# A nanobody against the strands of CopZ

Exposed β-strands pose an awkward chemical problem: they offer a fairly flat surface on which greasy side chains lie beside polar and charged ones. A binder has to cover the former without depriving the latter of hydrogen-bonding partners. Here that surface belongs to the copper chaperone CopZ from Thermoflavifilum, and the binder is a nanobody. Every structure and effect on binding described below comes from computation rather than experiment.

Target sequence: MQVKMFEVKGMHCEGCVQNVRKALQALPGVIDVQVSLTPPQAIISMEDDLAFSRLQEAVSQSGHYTLSEIKEQTEAKPVEKPSFFKKWFTHKKSCCQ

Starting nanobody: QVQLQESGGGLVQAGGSLRLSCAASGNFRILINMGWYRQAPGKERELVASIRVFGSTYYADSVKGRFTISRDNAKNTVYLQMNSLKPEDTAVYYCAANDNFRPPPPATREEEYDYWGQGTQVTVSS

Structure prediction before any mutation:
């Protein structure tokens, strides 16, 4: 069993989070998936032989999502407010696209 | 449901060492945070140390440099190596964990932990 952390580009609302979680959870060899929107990340536990390409393929089939493996930061950093464009977010009712 | 079982407590002389273990069972969800709390008689339960699934650690000031937390994710087990023990370290030590993505700090507050062990007694004699 291995556990890995990913940035998930393309998630903008809770509907996106559910789509990503469901797509990854359905993939054979995935044991558990936890997804957050803020920050847009996923933690996946899986069988040792499950390739990254399978994970990316799964989320790509559920929407325009891109996974990048990341390491959790262990060093203290200055607190920085999330940079995002809320006005575009609030003018569009569509999410996950 | 997650069940947490502590072991490794006991009686030790001041300056000695103990290693606590806590094994999680009954859950296949990722335990994002695992940690150790302690409660001395008549005192509130306090954080000793915590560790995130990817290895980030947090220590109470009172144990920094003496205690080391570690985890084995494949076994869902967390350890507390306690060195240079003092009589004031005497307490019941509780393992705690959560299995949800939690927003950032402070991940040290007791209410952030959903699962708790029954506790193991550590007694440090002078």
């Amino acid at each position: 069993m291995q556990v890995k952390m990913f940035e998930v580009k393309g998630m903008h609302c809770e509907g996106c989070v559910q789509n990503v979680r469901k797509a990854l959870q359905a993939l054979p060899g995935v044991i558990d998936v936890q997804v957050s929107l803020t920050p847009p990340q996923a933690i996946i536990s899986m069988e040792d032989d499950l390739a990254f390409s399978r994970l990316q393929e799964a989320v790509s089939q559920s929407g325009h999502y891109t996974l990048s493996e990341i390491k959790e930061q262990t060093e203290a950093k200055p607190v920085e407010k999330p940079s995002f464009f809320k006005k575009w977010f609030t003018h569009k009712k569509s999410c996950c696209q | 449901q997650v069940q947490l079982q502590e072991s490794g407590g006991g009686l030790v002389q001041a300056g000695g060492s103990l290693r606590l273990s806590c094994a999680a069972s009954g859950n296949f969800r990722i335990l994002i945070n695992m940690g150790w709390y302690r409660q001395a008689p008549g005192k509130e339960r306090e954080l000793v140390a915590s560790i995130r699934v990817f290895g980030s650690t947090y220590y109470a000031d009172s144990v920094k440099g003496r205690f080391t937390i570690s985890r084995d994710n494949a076994k869902n087990t967390v350890y507390l190596q306690m060195n240079s023990l003092k009589p004031e370290d005497t307490a019941v030590y509780y393992c705690a964990a959560n299995d949800n993505f939690r927003p950032p700090p402070p991940a040290t507050r007791e209410e952030e932990y959903d699962y708790w062990g029954q506790g193991t007694q550590v007694t440090v004699s002078s």

Numbering is sequential along each chain, not by an antibody scheme. Substitutions are always in the nanobody, and each mutant is built from and compared with the current lead, the best design so far.

## CDR3 and CDR1 around the target's Gln34

With tyrosine in place of Asp99 in CDR3, predicted affinity moves upward. The aspartate hydrogen-bonds to the target's Gln34 through backbone, whereas tyrosine only grazes that residue. The binder's Arg29 gains a hydrogen bond to Gln34, while its Ile30 loses packing against the target's Asp32, Ile43 and Ile44. The benefit may come from this rearrangement or from removing a charge. This mutant becomes the current lead.

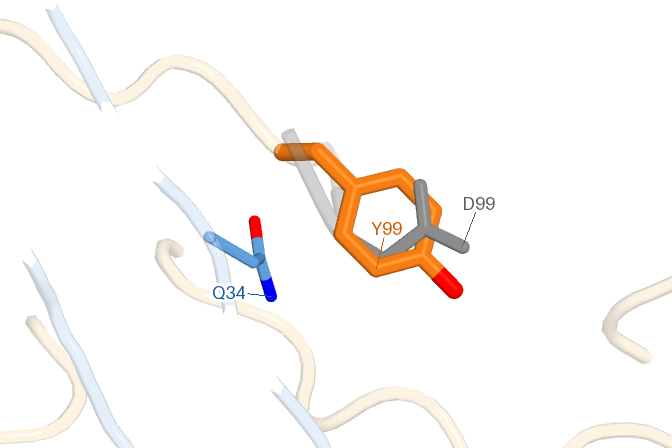
Tyrosine in place of Asp99 near the target's Gln34, with the old side chain gray, the new one orange and target residues blue. Here and below, any dashes link polar atoms that lie close in one sampled model; a bond that most other predictions lack is treated as absent in the text.

Threonine in place of Ile32 in CDR1 loosens the modelled grip. Isoleucine rests against the target's Gln34 and Ile43, and the mutant cannot be placed reliably. A smaller, more polar side chain is probably a poor cover for Ile43.

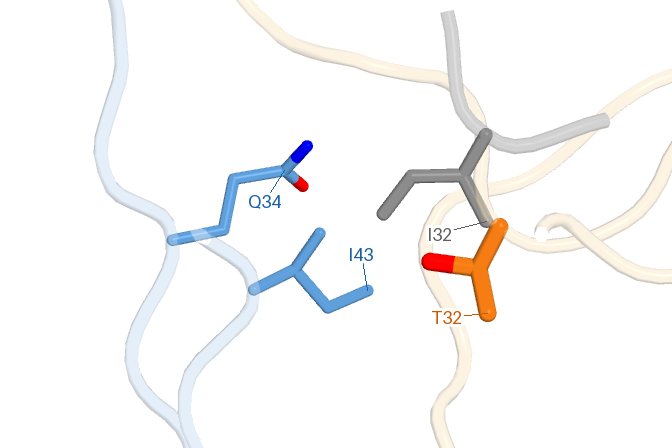
Threonine in place of Ile32, with the target's Gln34 and Ile43.

Leucine in place of Phe101 in CDR3 brings a predicted loss of engagement. The ring lies across the target's Gln34, Val35, Ser36, Gln41, Ala42 and Ile43, while the leucine mutant has no dependable binding geometry. Hydrophobicity alone seems insufficient here; a broad, flat face likely matters.

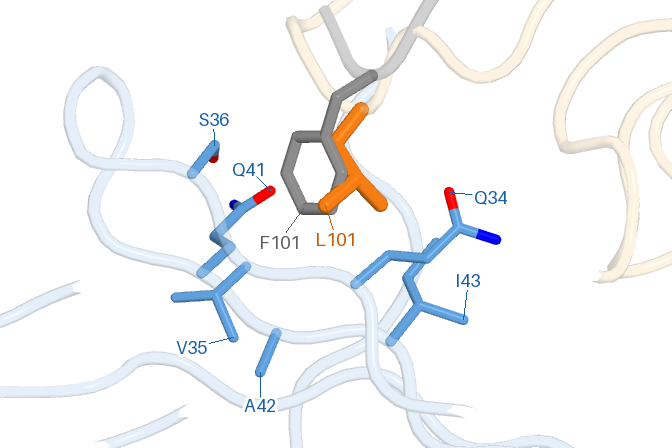
Leucine in place of Phe101, with the target's Gln34 to Ser36 and Gln41 to Ile43.

The mutant with lysine in place of Tyr99 is computed to perform far worse than the current lead. Tyrosine's light touch on the target's Gln34 hardly explains this, and the mutant yields no trustworthy complex to inspect. Since tyrosine outperforms both aspartate and lysine, the position may disfavor either charge.

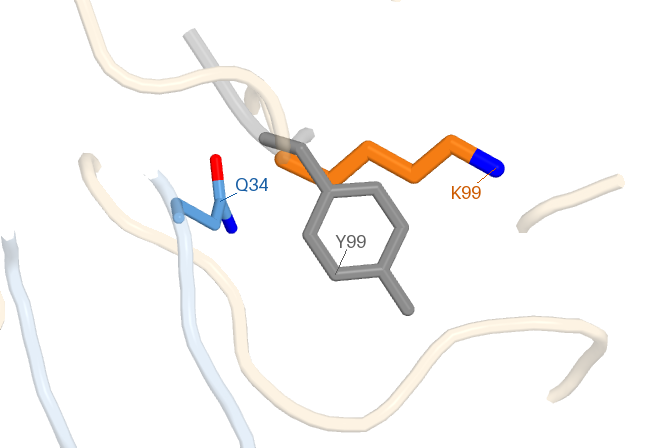
Lysine in place of Tyr99, with the target's Gln34.

With tyrosine in place of Ile30 in CDR1, predicted affinity falls sharply. Isoleucine touches the target's Met1 and makes a backbone hydrogen bond to Gln34, but the mutant's placement is uncertain. A bulky ring may keep the loop from approaching closely enough for that bond.

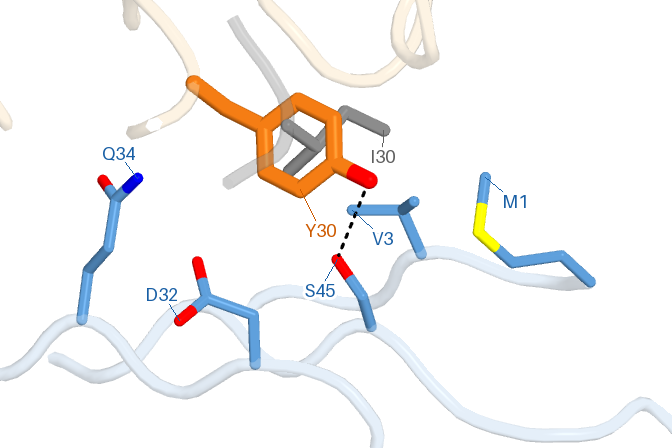
Tyrosine in place of Ile30, with the target's Met1, Val3, Asp32, Gln34 and Ser45.

## A CDR3 proline and a CDR2 arginine

Phenylalanine in place of Pro103 in CDR3 loosens the predicted grip. Proline just brushes the target's Ala76, and phenylalanine finds no lasting partner. These contacts explain little, but proline restricts the backbone and may help hold the loop in shape.

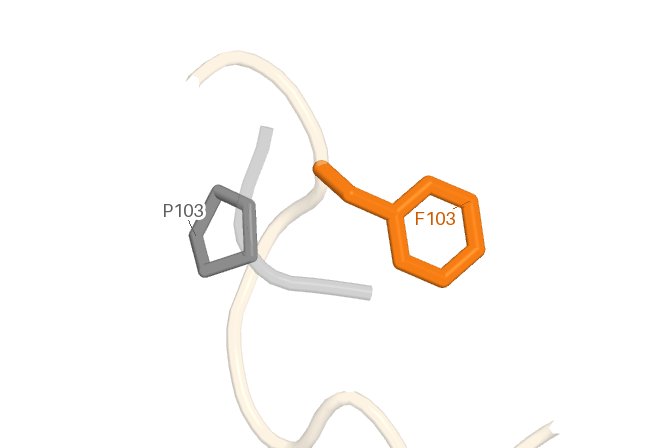
Phenylalanine in place of Pro103, with no target residue close enough to draw.

Asparagine in place of Arg52 in CDR2 reduces computed engagement. Arginine lies against the target's Glu72 and forms a salt bridge with it; the shorter, neutral asparagine makes no consistent target contact. The binder also shifts, and its Phe54 loses Glu72, so both reach and charge may have helped set its position.

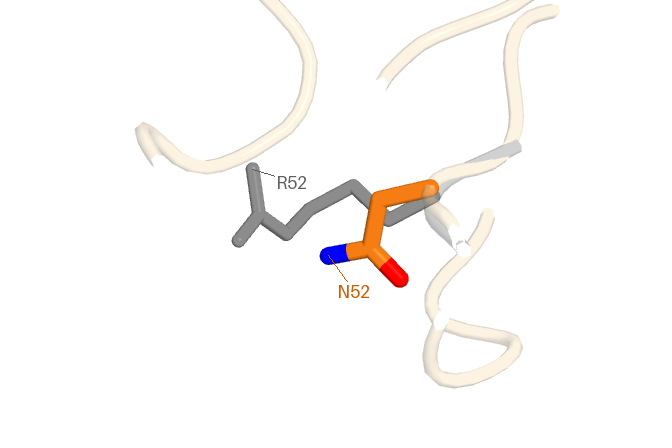
Asparagine in place of Arg52, with the old binder laid onto the new pose and no target residue close enough to draw.

## Hydrophobic side chains of CDR1 and CDR2

The mutant with tyrosine in place of Phe28 in CDR1 is predicted to perform on par with the current lead. Phenylalanine has no persistent partner, tyrosine skims the target's Asp32, and the binder's Phe101 picks up the target's Pro39. The added hydroxyl appears too peripheral to matter, and Phe28 stays.

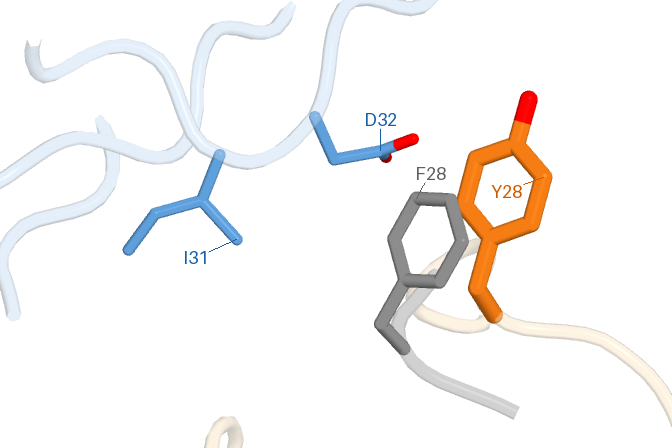
Tyrosine in place of Phe28, with the target's Ile31 and Asp32.

With leucine in place of Val53 in CDR2, modelled affinity moves downward. The side chain trades the target's Val3 for Ile43, and its neighbors lose packing: the binder's Arg52 with Glu72, Phe54 with Ile43, and Phe101 with Ala42. The longer side chain plausibly nudges them out of position.

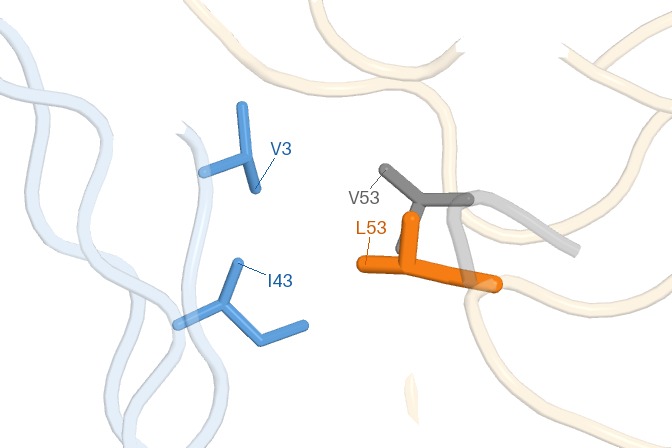
Leucine in place of Val53, with the target's Val3 and Ile43.

Valine in place of Ile30 neither tightens nor loosens the predicted grip. Contact with the target's Met1 disappears, but the backbone hydrogen bond to Gln34 survives, suggesting that Met1 contributes little. The current lead keeps isoleucine.

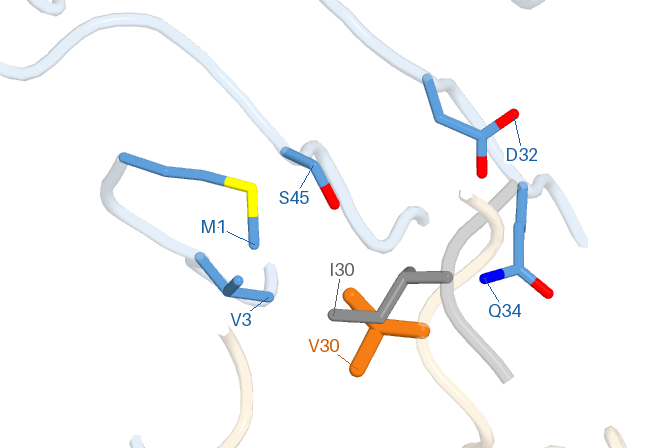
Valine in place of Ile30, with the target's Met1, Val3, Asp32, Gln34 and Ser45.

Phenylalanine in place of Ile30 is a computed loss for engagement. No convincing arrangement replaces isoleucine's contacts with the target's Met1 and Gln34. With both rings disfavored and valine tolerated, bulk is a likelier problem than tyrosine's hydroxyl alone.

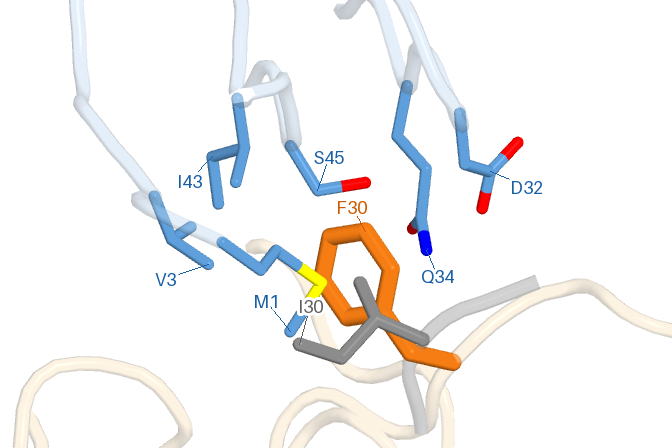
Phenylalanine in place of Ile30, with the target's Met1, Val3, Asp32, Gln34, Ile43 and Ser45.

The mutant with leucine in place of Phe54 in CDR2 is predicted to perform far better than the current lead, and replaces it. Phenylalanine spreads over the target's Val3, Lys4, Met5, Ile43 and Glu72, whereas leucine keeps only Met5. The binder's Phe101 gains Pro39, its Arg29 loses the hydrogen bond to Gln34, and its Arg52 stops packing against Glu72. The contacts do not readily explain the gain; perhaps a smaller side chain lets the whole binder sit more comfortably.

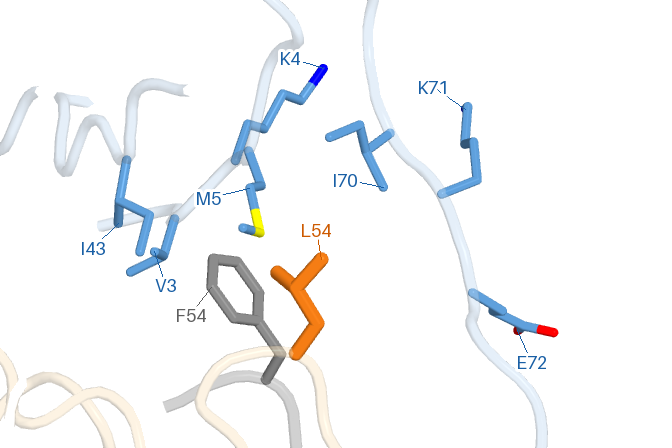
Leucine in place of Phe54, with the target's Val3 to Met5, Ile43 and Ile70 to Glu72.

## Three loops across the target's strands

With tryptophan in place of Phe101, expected affinity moves downward. Tryptophan keeps all of phenylalanine's partners, from the target's Gln34 to Ile43, and also reaches Met5. Nothing lost accounts for the decline, though the larger ring may fit less well.

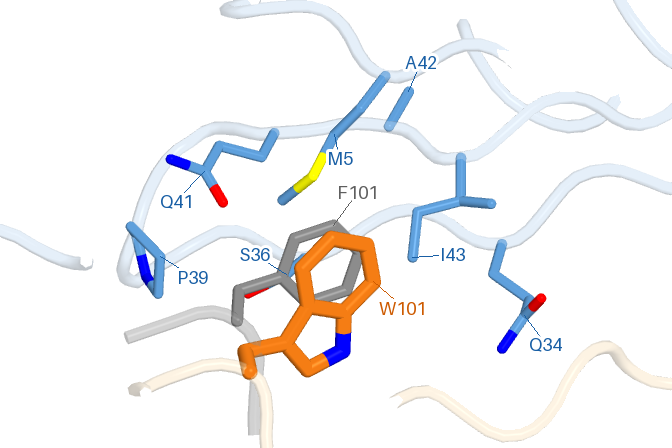
Tryptophan in place of Phe101, with the target's Met5, Gln34, Ser36, Pro39 and Gln41 to Ile43.

Valine in place of Leu54 leaves the modelled grip about the same. It exchanges the target's Met5 for Lys4 and Glu72, while the binder's Val53 gains Ile43. Modest aliphatic size therefore seems to matter more than any particular partner. Leucine is retained.

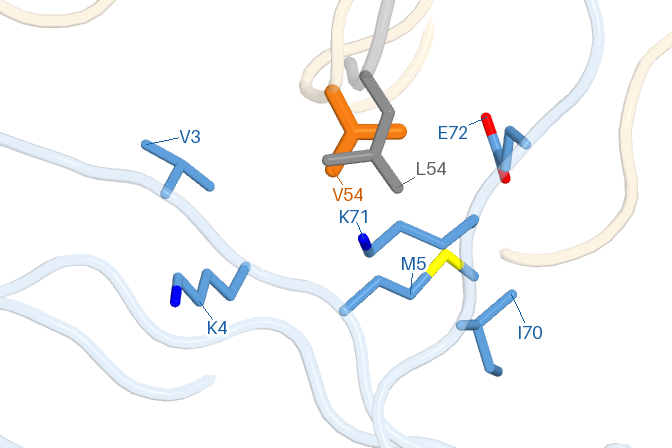
Valine in place of Leu54, with the target's Val3 to Met5 and Ile70 to Glu72.

Arginine in place of Phe101 causes a large predicted loss of engagement. The ring's broad contact with the target's strands and Pro39 gives way to a complex that cannot be modelled with confidence. A flexible, charged side chain is presumably costly to bury against the target's Val35, Ala42 and Ile43.

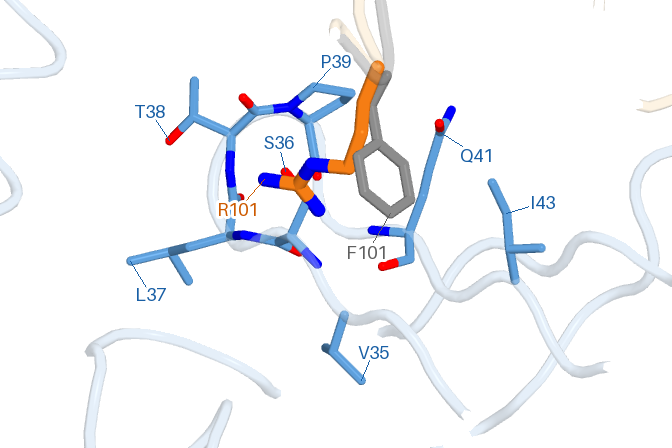
Arginine in place of Phe101, with the mutant laid onto the earlier design's pose beside the target's Val35 to Pro39, Gln41 and Ile43.

The mutant with valine in place of Ile30, now alongside Leu54, is computed to perform better than the current lead and is carried forward. Both residues make the backbone hydrogen bond to the target's Gln34, so their contacts do not explain the difference. Isoleucine no longer touches Met1 in this background, and its extra carbon may have become a burden. A neutral substitution can evidently turn favorable after a change elsewhere.

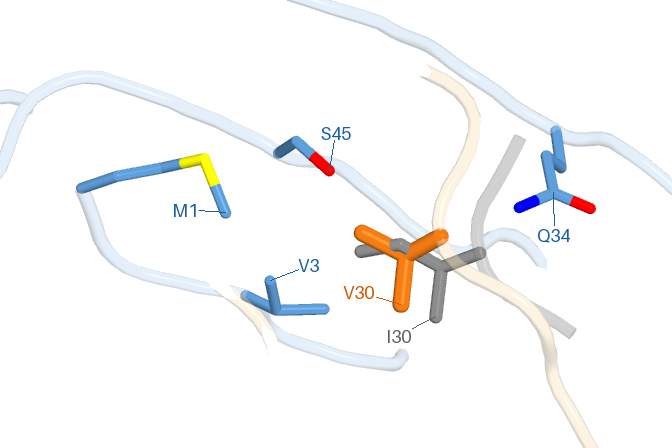
Valine in place of Ile30 in the Leu54 background, with the target's Met1, Val3, Gln34 and Ser45.

## The interface as a whole

The best design overall combines Val30, Leu54 and Tyr99. It is predicted to bind far better than the starting nanobody, and its interface is modelled with confidence.

Final nanobody: QVQLQESGGGLVQAGGSLRLSCAASGNFRVLINMGWYRQAPGKERELVASIRVLGSTYYADSVKGRFTISRDNAKNTVYLQMNSLKPEDTAVYYCAANYNFRPPPPATREEEYDYWGQGTQVTVSS

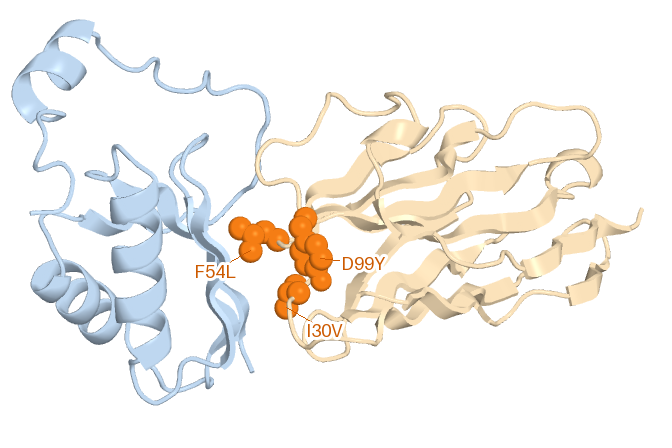
The whole final complex, with the target pale blue, the binder pale orange and side chains that differ from the start as orange spheres.

The predictions favor a binder centered on the target's Gln34 and Ile43. The binder's Phe101 covers both, and phenylalanine outperforms the smaller, larger and charged alternatives tried. Position 32 favors hydrophobic isoleucine against the target's Ile43, position 30 a small branched side chain with a backbone hydrogen bond to Gln34, and position 99 uncharged tyrosine. The binder's Arg29 adds a salt bridge to the target's Asp32, though it is never varied.

In CDR2, the predictions favor valine at 53 and a modest aliphatic residue at 54, where leucine finally meets the target's Met5, Ile70 and Gln73. They also favor keeping Arg52, although it ends up against the target's Gln73 without its original salt bridge. They argue against aromatic rings at binder positions 30 and 54, charge at 99 or 101, added polarity at 32, and replacing Pro103 with a bulky ring. On this surface, fit appears to matter more than touching as much of the target as possible.